The target is a phosphopantetheine-binding protein from an unclassified Alkalinema, possibly just one domain of it. Its site is mostly helical, with an adjoining loop, and mixes acidic, polar and hydrophobic side chains.

Target sequence: MTEIQIKETIFKLLKNIAPDSSPEALGQEDDVRETLGIDSYDFLNFMIGLNEEFGVEIPETDYGKLITLNDMTQYILAHAQS

The binder is an antibody Fv with heavy (HC) and light (LC) chains, each numbered sequentially. Residues without a chain label are the target's.

Starting binder: VH: EVQLVESGGGLVQPGGSLRLSCAASGFTFSESRMHWVRQAPGKGLEWVASISGSTGRISYADSVKGRFTISADTSKNTAYLQMNSLRAEDTAVYYCARLPLYYDSSGGVSGPKLDSYWGQGTLVTVSS VL: DIQMTQSPSSLSASVGDRVTITCRASQSVYSSLAWYQQKPGKAPKLLIYSANTLQSGVPSRFSGSRSGTDFTLTISSLQPEDFATYYCQQYQFEPITFGQGTKVEIK

Here is the predicted structure of the unmutated complex.
């Protein structure tokens, strides 16, 4: 699984949550929630999507680690199984 | 202890307008997403609109876009649904509701999963 | 938009019966699915969220399951207070959508 594949899936999930957003324009270190204007409800559904798409169990205690696009990509690379 | 109370329903002619209110107590809108859901007599549930208390982001069902406006006044802990250009098919009981959501009090996603809370509903009848 | 197709639209059952209601999403909603119970003249009551998590205070005879885009509500032993209409609801994507409902009637 490559970083490019991970980011493409992340963008798809974010587009579903915030359809009028442009997640593909995110900088790697932009705060995703603030930049796209998503709330706790959207974020929960996004986390559910990450779990389903990547098979990654993300405990609630780790949610605070997933702030930027780079954070999410590296988290998935570290925890996803092939 | 959570209460949602709708008001503003009534009889109106086609093309008319009504404004519904949803007064909340036992929680704060600024940490919630609020929804309007309607149910025509003898029919199922239809989602109408939502507003985020934290971001202000709004969504509408296609059936009401351009005619209905959802808003919130967080100082009054109240959500509103302005309904314009009403049609006979808008006849329904209108519920305001807090649907399942998860809130974050620490800058990440943490805290209890939330219940669903519904008001008693307010009837809107659109008839000549 | 995601269509939630609920079946059956109605059923008749006796107290003690095992009742199964299904809900199919037109595309994956992951596990973001809730089940509601509604009695005449009342607001809906949440039974299950996240496809299979029982809401606090809901009897253990209610359960939910998921297989892909198919979701199931099961009542293991129907009680007199369970005669109601049941709705599924997806909350992963906007617009939020409900199934058309399943009326459970006494036989």
């Amino acid at each position: 699984m490559t970083e490019i594949q991970i980011k493409e899936t992340i963008f798809k999930l974010l587009k579903n949550i915030a359809p009028d957003s442009s997640p593909e324009a995110l900088g790697q270190e932009d705060d995703v929630r603030e930049t796209l204007g998503i709330d706790s409800y959207d974020f929960l559904n996004f986390m559910i999507g990450l779990n389903e798409e990547f098979g990654v169990e993300i405990p609630e205690t780790d949610y605070g680690k997933l702030i930027t696009l780079n954070d999410m990509t590296q988290y998935i690379l570290a925890h996803a199984q092939s | 202890e959570v209460q949602l109370v709708e008001s503003g329903g009534g009889l109106v002619q086609p093309g008319g307008s009504l404004r519904l209110s949803c007064a909340a107590s036992g929680f704060t809108f600024s940490e919630s997403r609020m929804h309007w859901v309607r149910q025509a007599p003898g029919k199922g549930l239809e989602w109408v609109a939502s507003i985020s208390g934290s971001t202000g982001r709004i969504s509408y069902a296609d059936s009401v876009k351009g005619r209905f406006t959802i808003s919130a006044d967080t100082s009054k802990n109240t959500a509103y649904l302005q309904m314009n250009s009403l049609r006979a098919e808008d006849t329904a009981v209108y519920y305001c509701a807090r649907l399942p959501l998860y809130y974050d009090s620490s800058g990440g996603v943490s805290g209890p999963k939330l219940d669903s809370y519904w008001g008693q509903g307010t009837l809107v009848t659109v008839s000549s | 938009d995601i269509q939630m197709t609920q079946s059956p639209s109605s059923l008749s059952a006796s107290v003690g019966d095992r009742v199964t209601i299904t809900c199919r999403a037109s595309q994956s909603v992951y596990s973001s699915l809730a089940w509601y119970q509604q009695k005449p003249g009342k607001a809906p009551k949440l039974l299950i969220y996240s496809a299979n998590t029982l809401q606090s205070g809901v009897p253990s005879r209610f359960s939910g399951s998921r297989s892909g885009t198919d979701f199931t509500l099961t009542i293991s032993s129907l009680q007199p207070e369970d005669f109601a209409t049941y709705y599924c609801q997806q909350y992963q994507f906007e617009p939020i959508t409900f199934g058309q409902g399943t009326k459970v009637e006494i036989k």

All structures and outcomes here are computed predictions, untested by experiment. Each design makes one or two swaps in the template, the best binder so far, and is compared with it.

## Design 1: LC Tyr30Ser

LC Tyr30, in CDR-L1, lies against target Leu13, Ile48, Gly49, Glu52 and Glu53, hydrogen-bonding to Glu53. With serine here, the binder is predicted to underperform the template. No reliable pose emerges; serine is probably too small to cover this patch.

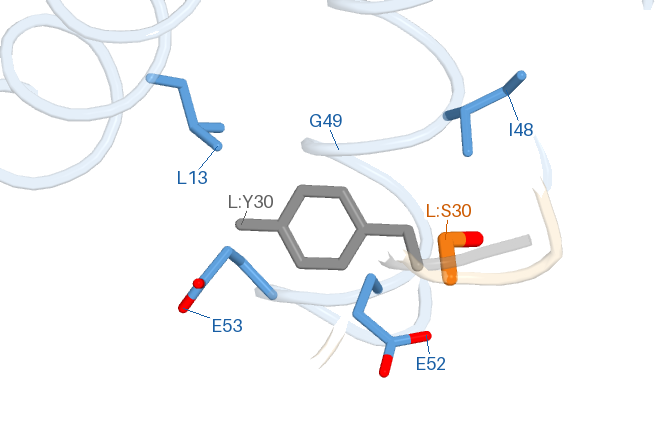
LC Tyr30Ser near target Leu13, Ile48, Glu52 and Glu53, with the old side chain gray, the new one orange and the target blue. Here and below, any dashes link polar atoms that lie close in one sampled model; some don't hold up in repeat predictions, and the text doesn't count them.

## Design 2: HC Arg33Tyr

HC Arg33, in CDR-H1, forms salt bridges with target Asp39 and Asp42 and rests on Tyr41. The short version for HC Arg33Tyr: likely worse binding. The pose becomes uncertain, plausibly because a neutral ring cannot balance the aspartates' charge.

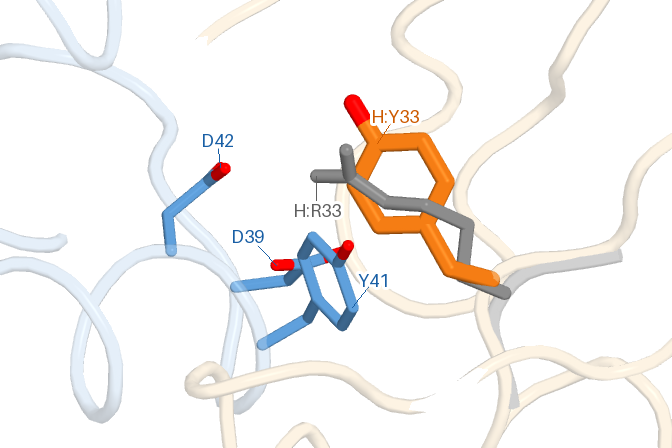
HC Arg33Tyr, overlaid on the template pose, near target Asp39, Tyr41 and Asp42.

## Design 3: HC Arg57Asn and LC Phe93Ser

HC Arg57, in CDR-H2, pairs with target Asp42, while LC Phe93, in CDR-L3, leans on Asn16. Predicted engagement of the target wanes with these swaps, and the binder cannot be placed confidently. The lost charge, the lost ring or both could be responsible.

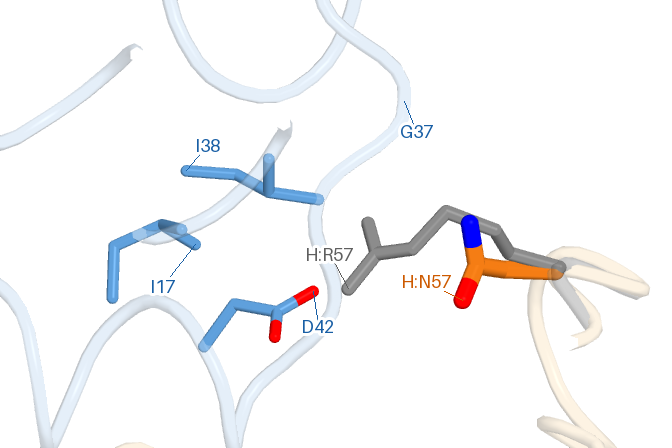
HC Arg57Asn, overlaid on the template pose, near target Ile17, Gly37, Ile38 and Asp42.

## Design 4: HC Arg33Asn

Asparagine replaces the arginine that bridges target Asp39 and Asp42. Applied to this binder, the swap is predicted to be detrimental, and it yields no dependable pose. Asparagine is short and uncharged, so polarity alone seems insufficient here.

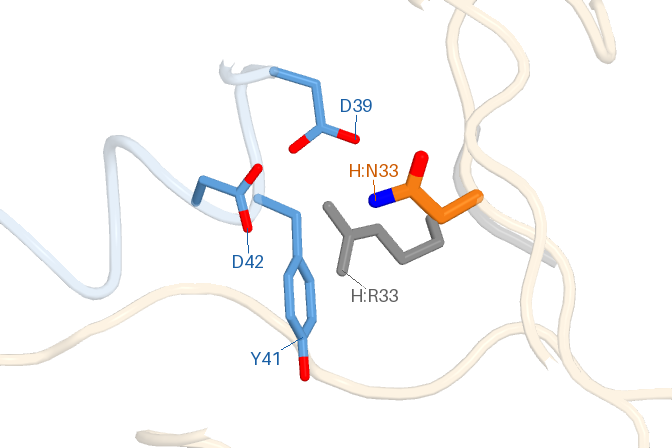
HC Arg33Asn, overlaid on the template pose, near target Asp39, Tyr41 and Asp42.

## Design 5: HC Thr55Lys and LC Tyr30Glu

HC Thr55, in CDR-H2, sits against target Gly37 and Asp39, and LC Tyr30 covers the patch around Glu52 and Glu53. The binder bearing both swaps is expected to underperform the template. Its placement is unresolved. The new glutamate may repel the target's glutamates, but lysine's share is unknown.

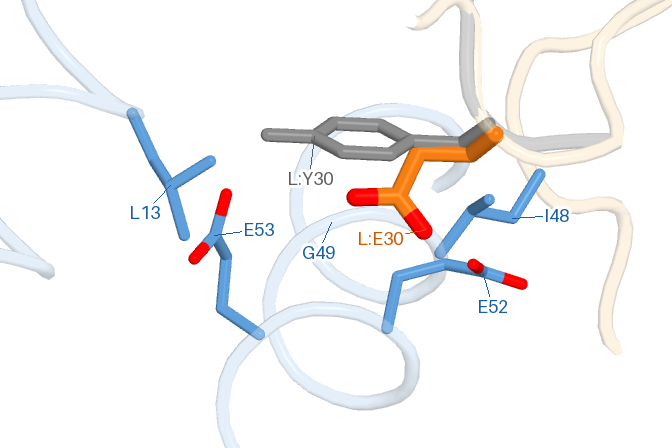
LC Tyr30Glu, overlaid on the template pose, near target Leu13, Ile48, Glu52 and Glu53.

## Design 6: HC Tyr102Asp and LC Gln92Arg

HC Tyr102, in CDR-H3, grazes target Ser40 and Leu44. LC Gln92, in CDR-L3, rests on Asn45 and hydrogen-bonds to its backbone. The model says these swaps weaken the interface, and offers no trustworthy pose. Both put charge near hydrophobic side chains, so either could be at fault.

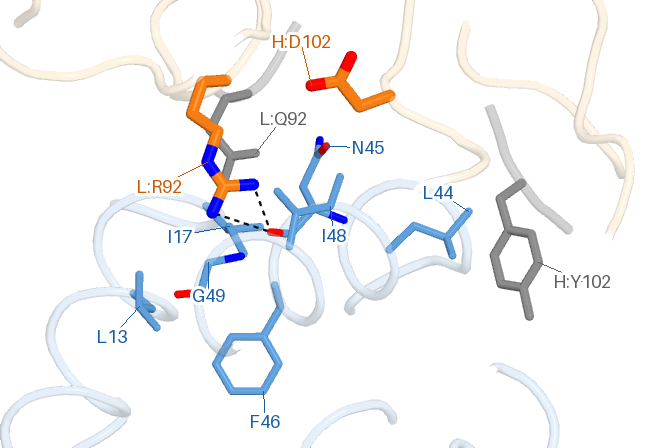
LC Gln92Arg and HC Tyr102Asp near target Leu13, Ile17, Leu44, Asn45 and Ile48.

## Design 7: HC Arg33Tyr and LC Gln92His

These swaps replace the HC partner of target Asp39 and Asp42 and an LC partner of Asn45. Assessed together, they give a binder predicted to trail the template, with no settled pose. HC Arg33Tyr already does this alone, so we learn little about histidine.

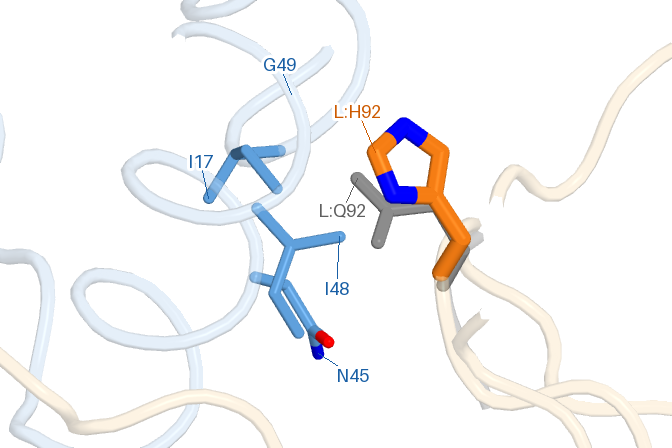
LC Gln92His, overlaid on the template pose, near target Ile17, Asn45, Ile48 and Gly49.

## Design 8: HC Arg57Ile

This time HC Arg57, salt-bridged to target Asp42, changes alone. In short, binding is likely worse. The pose is unreliable, and since neither isoleucine nor asparagine can form that bridge, the missing charge is a reasonable explanation.

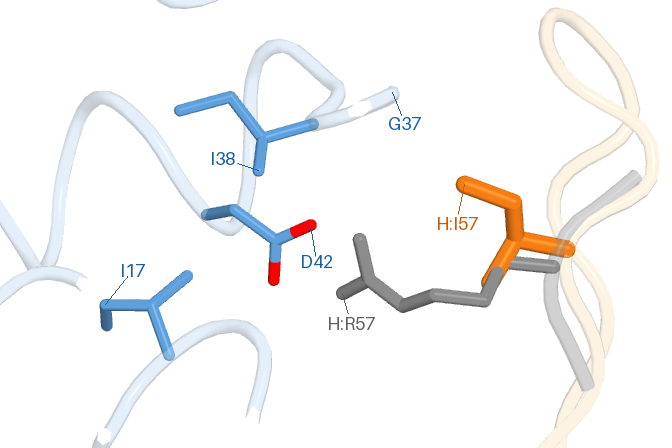
HC Arg57Ile, overlaid on the template pose, near target Ile17, Gly37, Ile38 and Asp42.

## Design 9: HC Asp104Phe

HC Asp104, in CDR-H3, makes no consistent contact with the target. Modelled engagement stays about the same with phenylalanine, so the template is unchanged. The ring does settle against target Ser40 and Phe43, showing that added contact need not bring a predicted gain.

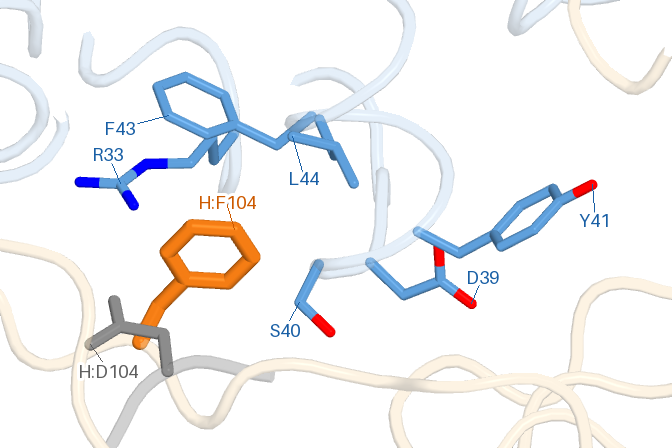
HC Asp104Phe near target Asp39, Ser40, Tyr41, Phe43 and Leu44.

## Design 10: HC Arg33Lys and HC Asp104Asn

HC Arg33 engages target Asp39, Tyr41 and Asp42, while HC Asp104 has no regular partner. The pair of swaps is predicted to be roughly neutral and is not kept.

HC Lys33 preserves the salt bridges and Tyr41 packing, and HC Asn104 stays unengaged. The pose shifts: HC Arg57 meets Ala18, LC Glu94 touches Pro19 but nears the like-charged Asp42, and LC Tyr91 loses its backbone hydrogen bond to Tyr41. Set beside tyrosine and asparagine, lysine suggests that positive charge is what HC position 33 needs.

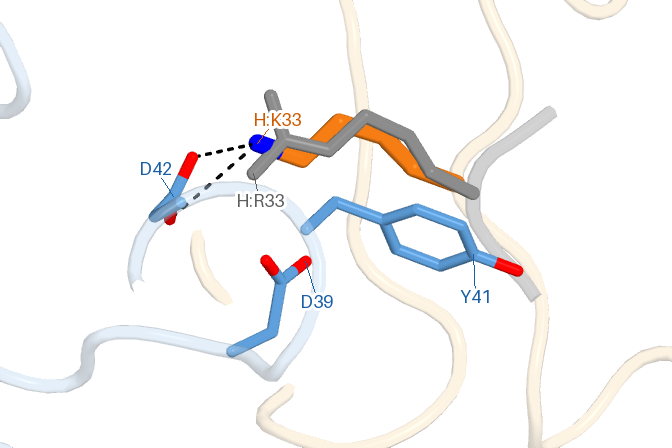
HC Arg33Lys near target Asp39, Tyr41 and Asp42.

## Design 11: HC Leu99Phe and LC Ser32Leu

HC Leu99, in CDR-H3, has no stable target contact, and LC Ser32, in CDR-L1, hydrogen-bonds to Asn45. The binder bearing these swaps is predicted to outperform the template and takes its place.

LC Leu32 packs against target Asn45 and Ile48, while HC Phe99 only brushes Tyr41. In the shifted pose, HC Gly108 makes a backbone hydrogen bond with Ile58, and HC Val109 meets Met47 and Ile48. LC Tyr91 and LC Gln92 lose their hydrogen bonds to Asn45. Added hydrophobic contact may outweigh those losses, though this design cannot divide credit between the swaps.

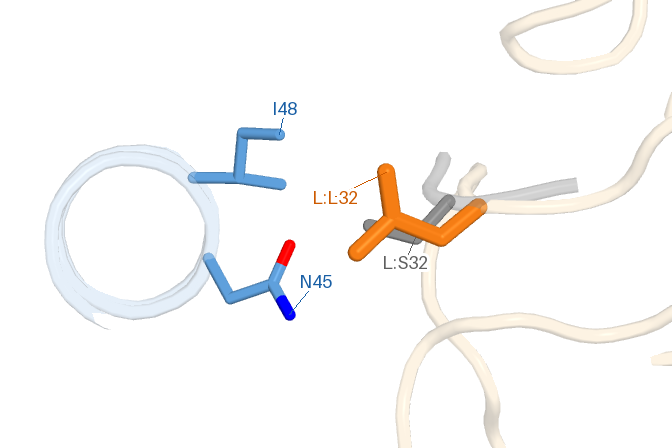
LC Ser32Leu near target Asn45 and Ile48.

## Design 12: LC Gln92Tyr

LC Gln92 now only skims target Asn45. The model says tyrosine strengthens the interface, and this becomes the template.

LC Tyr92 packs against Asn16 and Asn45, hydrogen-bonding to Asn16 and, through its backbone, to Asn45. LC Tyr91 regains its backbone bond to Asn45, and LC Tyr30 picks up packing on Glu53. A large ring with a polar tip probably helps by spanning the gap between the asparagines.

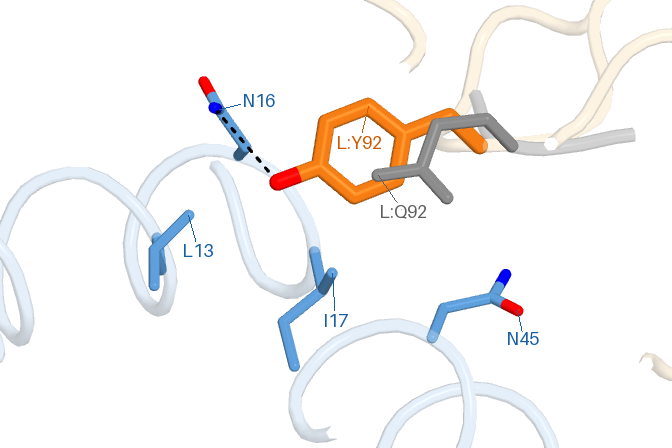
LC Gln92Tyr near target Leu13, Asn16, Ile17 and Asn45.

## Design 13: HC Arg33Ala and HC Ser110Pro

HC Arg33 still holds target Asp39, Tyr41 and Asp42. HC Ser110, in CDR-H3, hydrogen-bonds to the backbone of Glu60 and, through its own backbone, to Tyr63. Assessed with both swaps, the binder is predicted to fall far below the template, and no credible pose remains. Alanine removes the charge, while proline cannot donate hydrogen bonds and constrains the loop; both may contribute.

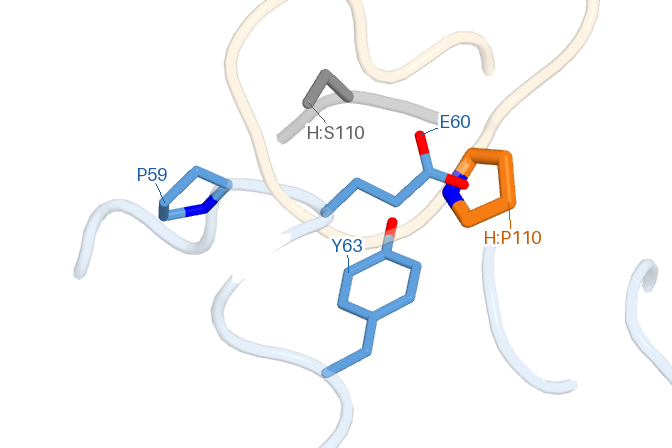
HC Ser110Pro, overlaid on the template pose, near target Pro59, Glu60 and Tyr63.

## Design 14: HC Gly108Asp

HC Gly108, in CDR-H3, shares a backbone hydrogen bond with target Ile58. The short version for aspartate: likely little change, so the template stays. That bond disappears, as does the packing of HC Val109 against Met47, Ile48 and Asn51. These contacts appear dispensable.

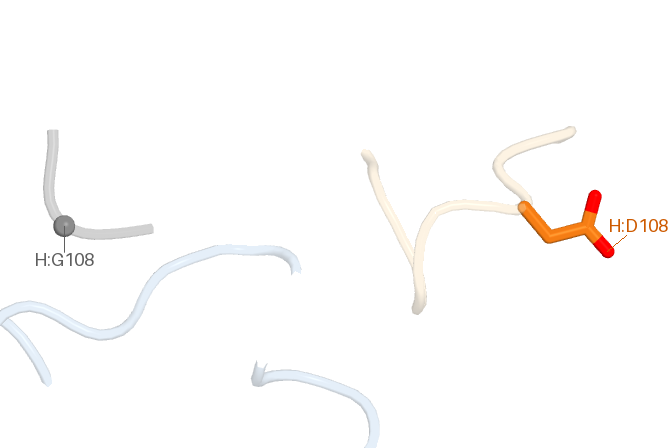
HC Gly108Asp, with the template overlaid on the new pose and no target residue close enough to draw.

## Design 15: LC Ile96Val

LC Ile96, in CDR-L3, has no lasting contact with the target. Predicted engagement intensifies with valine, giving a new template.

LC Val96 makes no steady contact either. LC Ser31 gains a backbone hydrogen bond to target Glu52, while LC Tyr91 and LC Tyr92 lose theirs to Asn45. The contacts do not clearly explain the gain; a smaller side chain may let the loops settle differently.

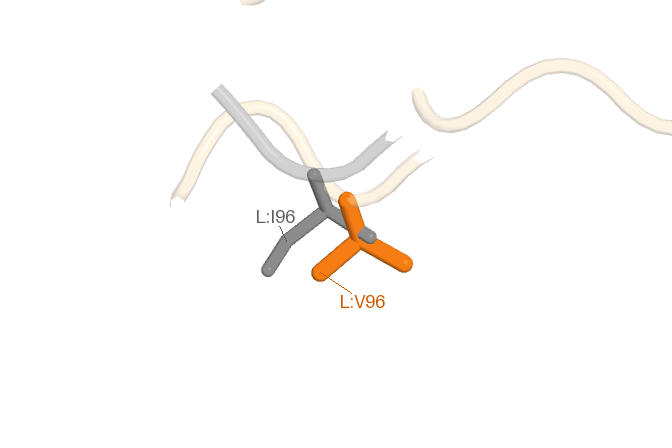
LC Ile96Val, with no target residue close enough to draw.

## Design 16: LC Leu32Ser

LC Leu32 packs against target Asn45 and Ile48. Restoring the original serine is predicted to be detrimental to binding, so leucine stays.

LC Ser32, LC Tyr91 and LC Tyr92 all hydrogen-bond to Asn45, but LC Tyr92 lets go of Asn16 and LC Ser31 loses its bond to Glu52. This reversal isolates leucine's value in the current template: its packing, and the arrangement it supports, seem worth more than the recovered bonds.

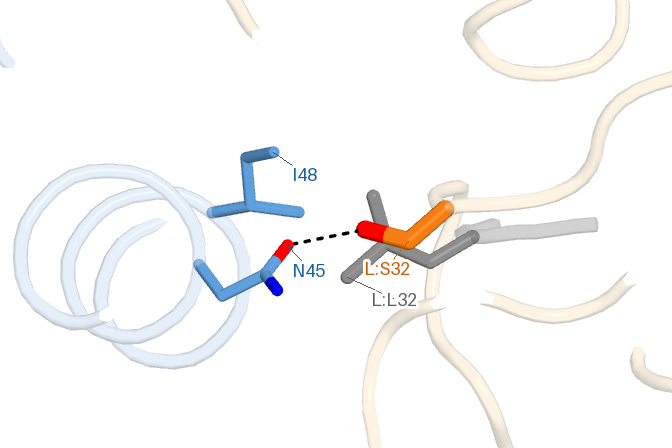
LC Leu32Ser near target Asn45 and Ile48.

## Design 17: HC Pro112Phe

HC Pro112, in CDR-H3, lightly touches target Leu44. The binder bearing phenylalanine is expected to underperform the template.

The ring finds no steady partner. HC Tyr103 gains packing on Leu44 and Glu60, while LC Ser31 loses its bond to Glu52. Proline may matter for the loop's shape, though the contacts leave this open.

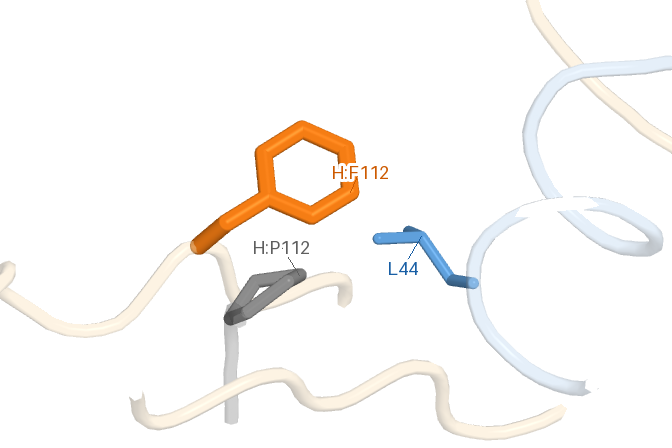
HC Pro112Phe near target Leu44.

## What this target wants

The best binder is design 15, carrying HC Leu99Phe, LC Ser32Leu, LC Gln92Tyr and LC Ile96Val. It is predicted to bind far better than the starting binder, with a confidently modelled interface.

Final binder: VH: EVQLVESGGGLVQPGGSLRLSCAASGFTFSESRMHWVRQAPGKGLEWVASISGSTGRISYADSVKGRFTISADTSKNTAYLQMNSLRAEDTAVYYCARFPLYYDSSGGVSGPKLDSYWGQGTLVTVSS VL: DIQMTQSPSSLSASVGDRVTITCRASQSVYSLLAWYQQKPGKAPKLLIYSANTLQSGVPSRFSGSRSGTDFTLTISSLQPEDFATYYCQQYYFEPVTFGQGTKVEIK

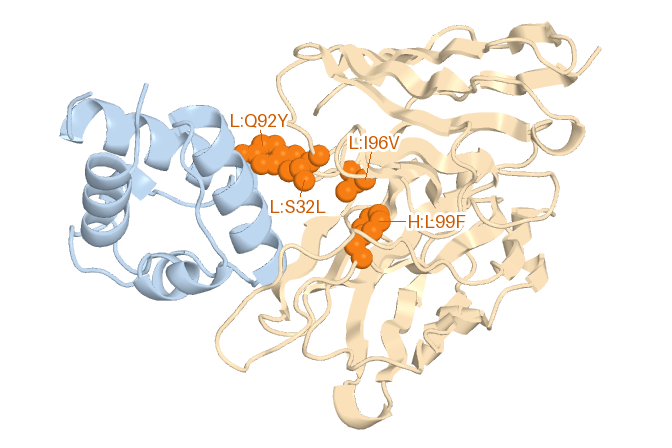
The final complex, with the target pale blue, the binder pale orange and the changed side chains as orange spheres.

At target Asp39 and Asp42, the predictions favor long, positive side chains: arginine or possibly lysine at HC 33, and arginine at HC 57. HC Ser52 and HC Thr55 also meet Asp39, while HC Leu101 and the LC Tyr91 backbone engage Tyr41.

Along the helices, they favor bulky side chains that pack: LC Tyr30 over Leu13, Gly49, Glu52 and Glu53, LC Leu32 against Asn45 and Ile48, and LC Tyr92 across Asn16, Ile17 and Asn45. LC Phe93 adds contact with Asn16, and framework LC Arg66 and the LC Ser31 backbone hold Glu52. Behind the interface, valine is preferred to isoleucine at LC 96.

The predictions argue against neutralizing HC 33 or HC 57, shrinking LC 30 or LC 32, and putting phenylalanine at HC 112. An acid at LC 30 is also suspect, though tested only alongside another swap. Changes at HC 104 and HC 108 offer no predicted gain.